Nanobody variants against a Flavobacteriaceae DUF1508 protein

A proline, set in a loop between an isoleucine and a phenylalanine, marks the site on this target, a DUF1508 domain-containing protein from Flavobacteriaceae. The binder is a nanobody. All structures and outcomes here come from computational prediction of the interface, not from measurement.

Target sequence: MIKIDKKKGGLFQFKLKSNNGRTLLKSIPFSSKEKLDNTLNDIKALKGAKAKLFERKTNTDGKFLVELKNSVGEIVGSSGLYSSEAGMENGILNITNSIELGIK

Starting nanobody: DVQLVESGGGLVQAGGSLRLSCAASGFTFSDHIMYWGRQAPGKGREWVSFIQQRSKDTAYASSVKGRFTISRDNAKNTLYLQMNNLKPEDTALYYCAKYQFEGLEDTFSWGQGTQVTVSS

Co-folded model of the target and the binder:
């Protein structure tokens, strides 16, 4: 599920949530709802091309995460941290499902 | 190592203009959202403006809208803040910042700052 939050200063952010309300991924800040919605539409169009949508990373502490990318390769969000590659791959599946479910 | 070096601060009379610059090194500048923040005497640090990577989406704090303009030159790894119609209330130490994620946490790498002082 996608949750849209209005941040301090009139900024907008989306979060991808699990069914139990756990935040799976948080977006960059957007200056308007329109720009956020355009980014979400771009990402939804890419869901069938998972290799373009996600970049897998390991941080300096050895934890795993994924960065969400738009159609031009810009980073537009980041997942939480996972303790294993298997956890990260399961996280990617859950993130993909949240994109498919859309805004509730 | 991330380095952010601000310049262009100084003393200016109310109604005047200044252009701040931030030279960035130690990271891929074009991949990161960049911020200007400021800290006035006796106040906490507040955000002033940000600019996205290549889409160049910009946003401004309400106190500076219409007066300040953020820009970036990705070829020169440089961030700018054009400040027009300066007011005494704009007196602050101005910081350049690199925005990054740390998992679900937002974090910032800050420069040392450049002082802007606006006299009445």
């Amino acid at each position: 599920m996608i949750k849209i939050d209005k941040k301090k200063g009139g900024l907008f952010q989306f979060k991808l949530k699990s069914n139990n309300g756990r935040t799976l991924l948080k977006s960059i800040p957007f200056s308007s709802k329109e720009k956020l919605d355009n980014t979400l539409n771009d990402i939804k169009a890419l869901k069938g091309a998972k290799a373009k949508l996600f970049e897998r990373k390991t941080n300096t502490d050895g934890k795993f995460l994924v960065e969400l990318k738009n159609s031009v390769g810009e980073i537009v969000g980041s997942s939480g941290l996972y303790s294993s590659e298997a956890g990260m791959e399961n996280g990617i599946l859950n993130i993909t499902n949240s994109i498919e479910l859309g805004i509730k | 190592d991330v380095q952010l070096v601000e310049s262009g601060g100084g003393l200016v009379q109310a109604g005047g203009s200044l252009r701040l610059s931030c030279a960035a090194s130690g990271f891929t500048f074009s991949d990161h959202i960049m911020y200007w923040g400021r800290q006035a005497p006796g106040k906490g640090r507040e955000w002033v403006s940000f600019i996205q990577q290549r889409s160049k989406d910009t946003a401004y704090a309400s106190s500076v809208k219409g007066r300040f303009t953020i820009s970036r030159d990705n070829a020169k790894n440089t961030l700018y803040l054009q400040m027009n119609n300066l007011k005494p209330e704009d007196t602050a130490l101005y910081y350049c910042a690199k925005y990054q994620f740390e998992g679900l946490e937002d974090t910032f790498s800050w420069g040392q700052g450049t002082q802007v002082t606006v006299s009445s």

Numbering runs sequentially along each chain, without an antibody scheme. At the start, the binder's framework residues W47 and F50 rest against target L11, and I33 in CDR1 meets target I28. CDR2 reaches target S31, K35, E74 and I75, while CDR3 lies across the strands around target K26 and S78 and touches the proline, P29. Each variant is made from, and compared with, the parent sequence, meaning the best design so far.

Q: What does G103->N do in the binder's CDR3?

A: The variant performs about the same as the parent sequence in silico and is not kept. Glycine only grazes target S78 through L81, whereas asparagine rests against L81. Binder D106 gains a salt bridge to target K7, but binder R54 and S55 lose their backbone hydrogen bonds to target E74, so the changes may offset one another.

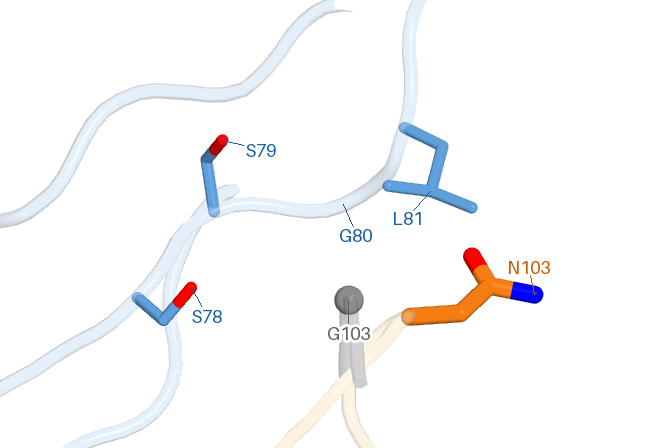
G103->N beside target S78 through L81, with the old residue in gray, the new one in orange and target residues in blue. Here and below, any dashes link polar atoms that lie close in one sampled model; the text follows the consensus of the predictions, so the two can differ.

Q: How does D57->N, in CDR2, fare?

A: It underperforms in silico by a wide margin. Aspartate hydrogen-bonds to the side chain and backbone of target S31 and forms a salt bridge with K35 on a target helix. Asparagine has a similar shape but no charge, so losing that pairing is a plausible cause, although the variant cannot be placed reliably on the target.

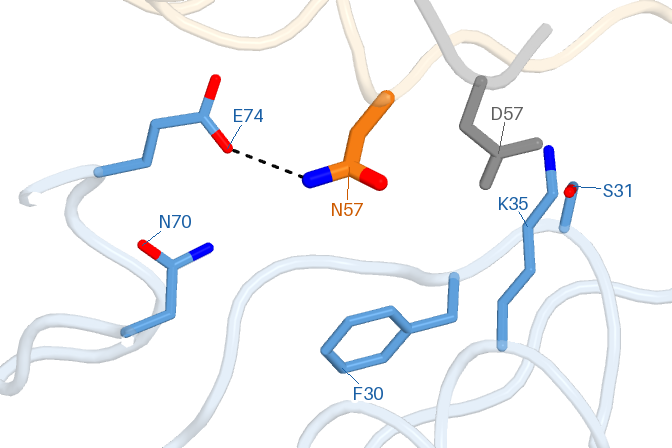
D57->N with target F30, S31 and K35.

Q: What follows from Q52->V, also in CDR2?

A: The computed result is little changed, and glutamine stays. It only brushes target I28, P29 and F30, and the shorter valine makes no consistent contact. Binder F101 also loses its contact with target K26. Glutamine probably contributes little here.

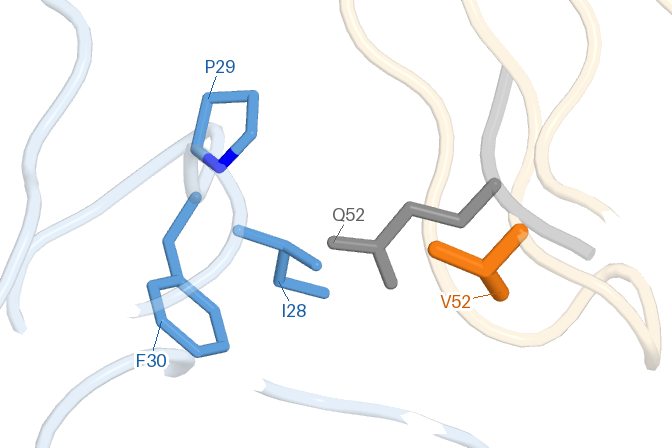
Q52->V near target I28, P29 and F30.

Q: What happens when F101->Y adds a hydroxyl to a CDR3 ring?

A: The variant roughly ties with the parent sequence and is set aside. Phenylalanine lies against target K26, S27, I28, G77 and S78. Tyrosine meets target I28 and I75, and its backbone hydrogen-bonds to S78. Elsewhere, binder Y99 gains a hydrogen bond to target K26 and binder D106 a salt bridge to target K7, while binder L104 loses its bond to K26 and its contact with target S79. The loop appears to trade contacts without net benefit.

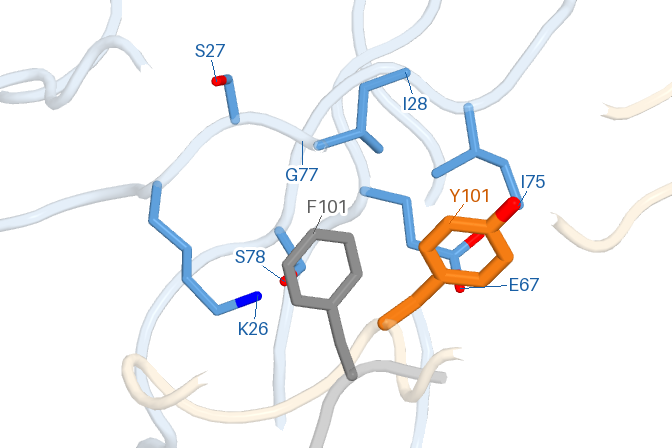
F101->Y among target K26, S27, I28, I75, G77 and S78.

Q: How does D57->Q compare with the parent sequence?

A: This CDR2 mutation underperforms in silico. Glutamine is longer than aspartate and, like asparagine, neutral. No trustworthy arrangement of the complex emerges, but both results suggest that the site beside target S31 and K35 prefers a negative charge.

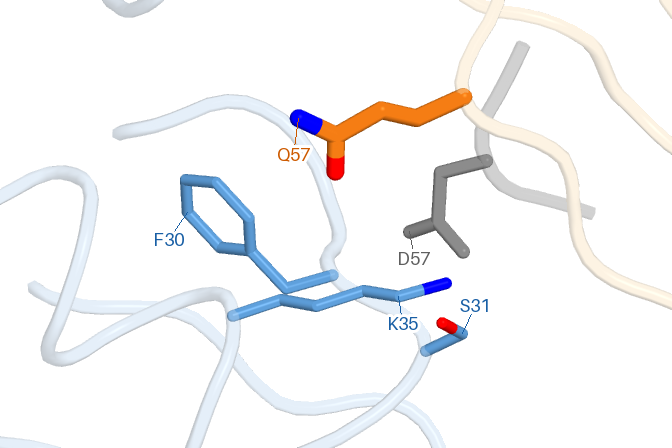
D57->Q beside target F30, S31 and K35.

Q: What is the effect of Y35->F in the binder's CDR1?

A: It makes no clear difference in silico, so tyrosine remains. Either ring only skims target P29, which suggests that the hydroxyl has little role at the interface.

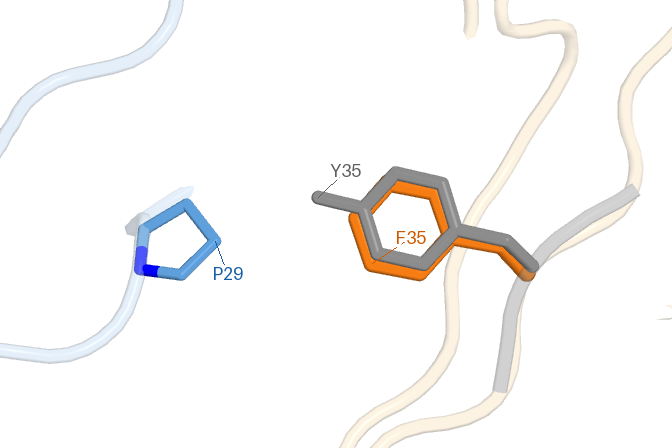
Y35->F next to target P29.

Q: How does the design respond to L104->F in CDR3?

A: The variant underperforms the parent sequence in silico. Leucine fits against target T23, L25, S79 and G80, and its backbone hydrogen-bonds to target K26. A broad, rigid ring may be hard to accommodate there, though the variant's placement is too uncertain to show a clash.

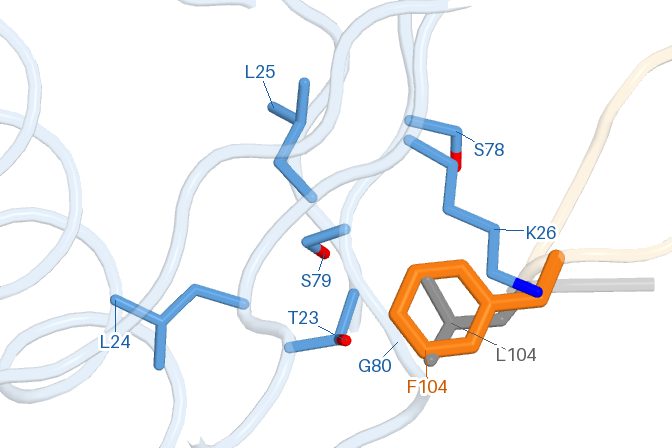
L104->F with target T23 through K26 and S78 through G80.

Q: What comes of R54->Y in CDR2?

A: It underperforms severely in silico, and arginine stays. Arginine's backbone hydrogen-bonds to target E74, while the tyrosine variant yields no dependable model of the complex. Tyrosine could in principle make the same backbone bond, so that contact does not explain the result. Losing a positive charge near the acidic E74 is one possible reason.

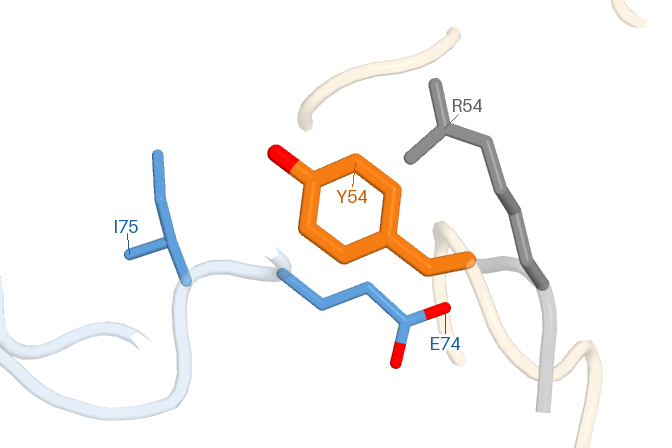
R54->Y near target E74 and I75.

Q: Where does Q52->R leave the design?

A: It stays about level with the parent sequence, which is retained. In place of glutamine's glancing contacts, arginine leans on target I28 and forms a salt bridge with target E74. The cost of ordering and desolvating a long, charged side chain may cancel what those contacts add.

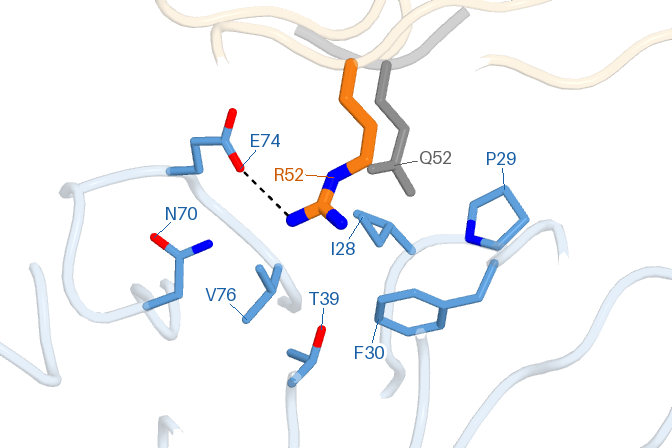
Q52->R with target I28, P29, F30 and E74.

Q: And what of Q52->I at the same CDR2 position?

A: The computed outcome is essentially unchanged, and the mutation is dropped. Isoleucine makes only faint contact with target I28 and E74. Binder Y99 loses its packing against target P29, and binder F101 against target K26. As with valine, hydrophobic character alone seems to add nothing here.

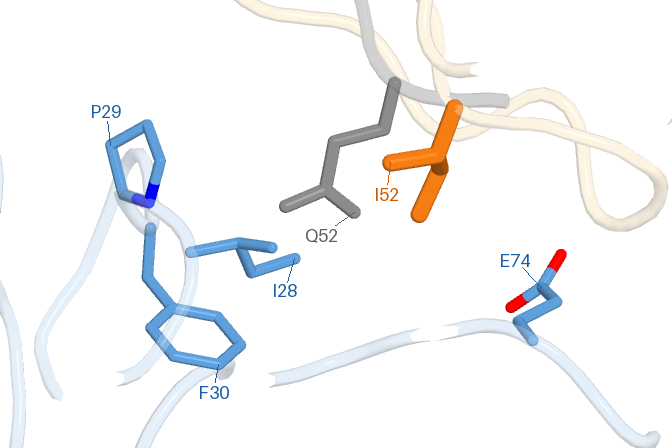
Q52->I beside target I28, P29, F30 and E74.

Q: How does F101->L fare in CDR3?

A: It outperforms in silico and becomes the parent sequence. Leucine keeps the ring's contacts with target K26, S27, G77 and S78 and gives up the one with I28. Contacts alone do not explain the gain, but a smaller aliphatic side chain may sit more comfortably against these strands.

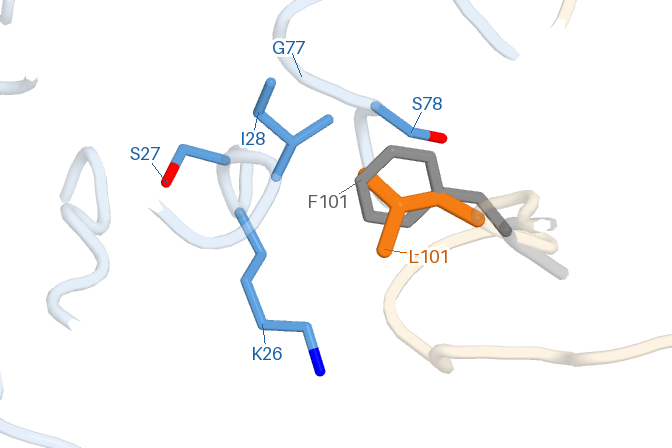
F101->L among target K26, S27, I28, G77 and S78.

Q: With L101 in place, what does L104->Q do?

A: This variant underperforms heavily in silico. Glutamine hydrogen-bonds to the backbone of target T23 and L24, keeps the backbone bond to target K26 and lies against K26, S79 and G80, but it lacks leucine's contact with target L25. The new bonds may not repay the cost of taking a polar amide out of water.

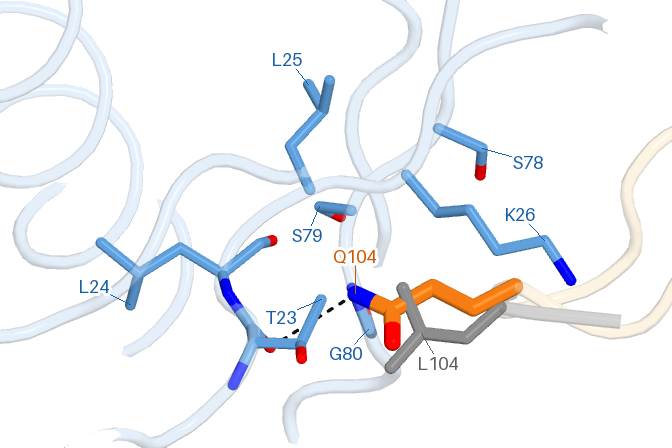
L104->Q beside target T23, L24, L25, K26, S79 and G80.

Q: What happens with Q52->H in CDR2?

A: Histidine outperforms glutamine in silico and is carried forward with L101. In the parent sequence, glutamine only brushes target I28, F30 and E74. Histidine settles against I28 and F30 and hydrogen-bonds to the backbone of target P29, although binder G103 loses a backbone bond to target S78. A compact ring that both packs and hydrogen-bonds seems to suit this loop. Valine, arginine and isoleucine appear only alongside F101, so the comparison with them is indirect.

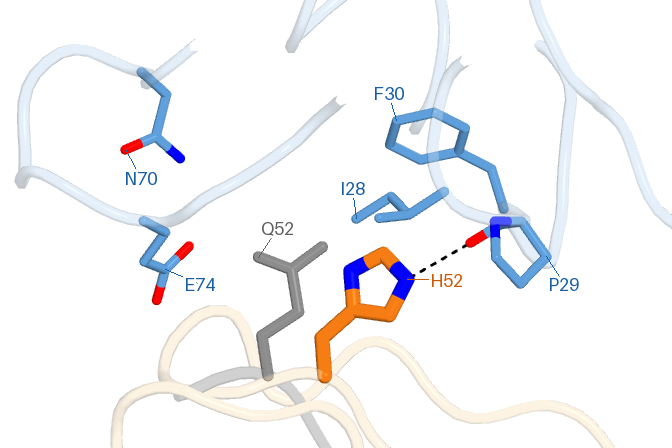
Q52->H with target I28, P29 and F30.

Q: How does L104->I compare with this parent sequence?

A: The two are about even in silico, so leucine stays. Isoleucine retains contact with target T23 and K26, including the backbone hydrogen bond, but no longer presses against target L25, S79 or G80. Binder G103 regains its bond to target S78, which may compensate.

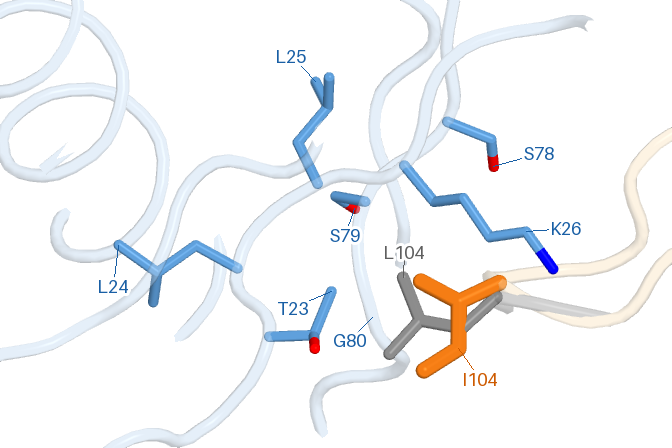
L104->I near target T23, L25, K26, S79 and G80.

Q: What if L104->R puts a charge at that position?

A: The variant roughly matches the parent sequence and is not adopted. Arginine preserves leucine's contacts, hydrogen-bonds to the backbone of target T23 and pairs its own backbone with that of target S79. The bond from binder G103 to target S78 also returns. Unlike glutamine, arginine still reaches target L25, so its longer hydrocarbon stem may stand in for leucine.

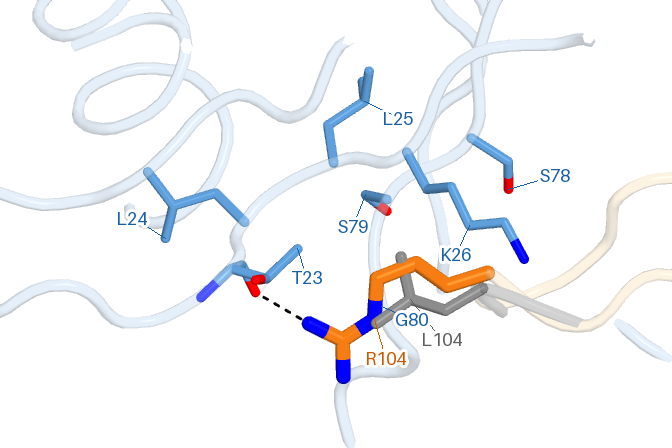
L104->R with target T23, L25, K26, S78, S79 and G80.

Q: What results when Y35->A removes the ring from this CDR1 residue?

A: Computed performance holds about steady, and the parent sequence is unchanged. The faint contact with target P29 disappears, while binder G103 gains its backbone bond to target S78. Together with the phenylalanine variant, this suggests that the interface asks little of binder position 35.

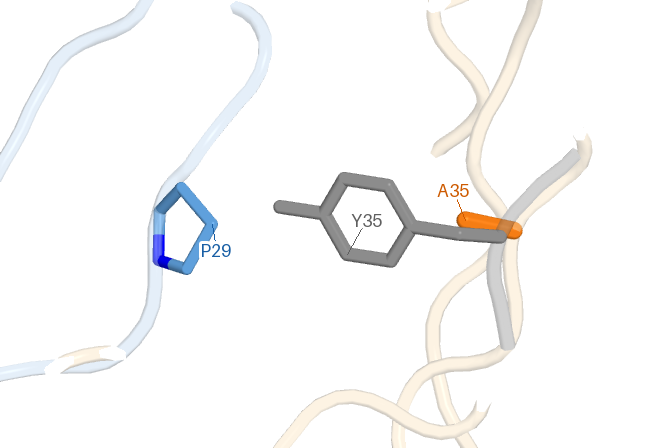
Y35->A beside target P29.

Q: What does L101->I, which moves a side-chain branch in CDR3, do?

A: The variant outperforms the parent sequence in silico and replaces it. Isoleucine stays against target K26, S27 and S78, but lacks leucine's contact with target G77 and its backbone bond to S78. Meanwhile, binder I33 gains contact with target P29, and binder R54 with target V72. The benefit may come from a small shift in how the whole nanobody sits.

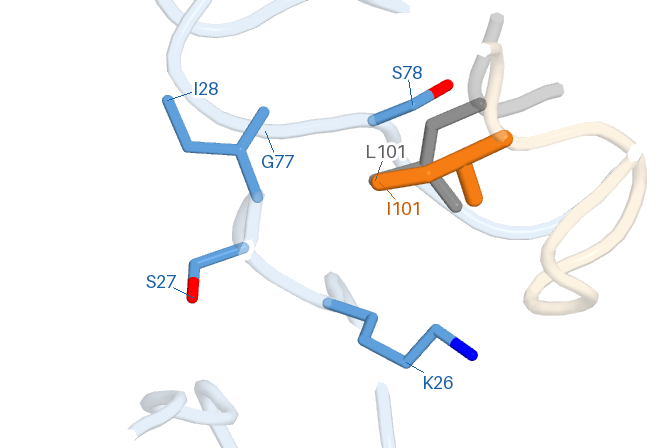
L101->I among target K26, S27, I28, G77 and S78.

The best design overall carries Q52->H and F101->I, the latter by way of leucine. It far outperforms the starting nanobody in silico, and its interface is predicted with confidence.

Final nanobody: DVQLVESGGGLVQAGGSLRLSCAASGFTFSDHIMYWGRQAPGKGREWVSFIHQRSKDTAYASSVKGRFTISRDNAKNTLYLQMNNLKPEDTALYYCAKYQIEGLEDTFSWGQGTQVTVSS

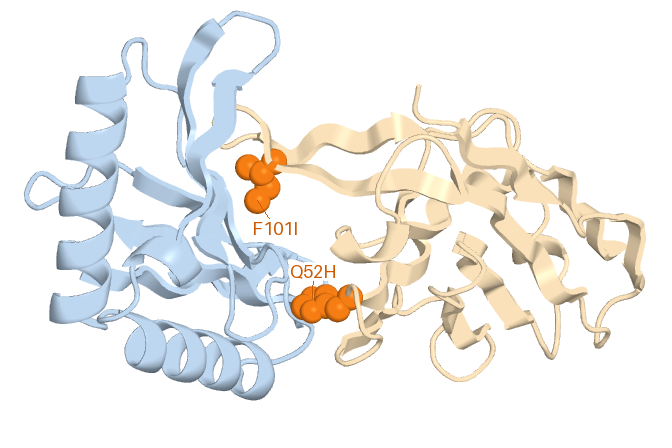
The final complex, with the target in pale blue, the binder in pale orange and the side chains that differ from the start as orange spheres.

The predictions favor a binder that surrounds the target's I28, P29 and F30 loop with nonpolar and aromatic side chains. Binder I33, F50 and Y99 do this, joined by a histidine at 52 that also bonds to the loop's backbone, while W47 and F50 cover target L11. Around this center, they favor complementary charges: binder D57 with target K35, binder R54 with target E74, and binder D106, which no variant tests, with target K26.

Along the target's strands, the predictions favor an aliphatic residue over an aromatic one at binder position 101, with isoleucine the best of those tried. Position 104 suits leucine and tolerates isoleucine or arginine, all of which offer an aliphatic surface. The mutations to avoid are neutral amides at 57, tyrosine at 54, and phenylalanine or glutamine at 104. The changes tried at binder positions 35 and 103 matter little, and an added hydrogen bond or salt bridge does not by itself mean stronger predicted binding.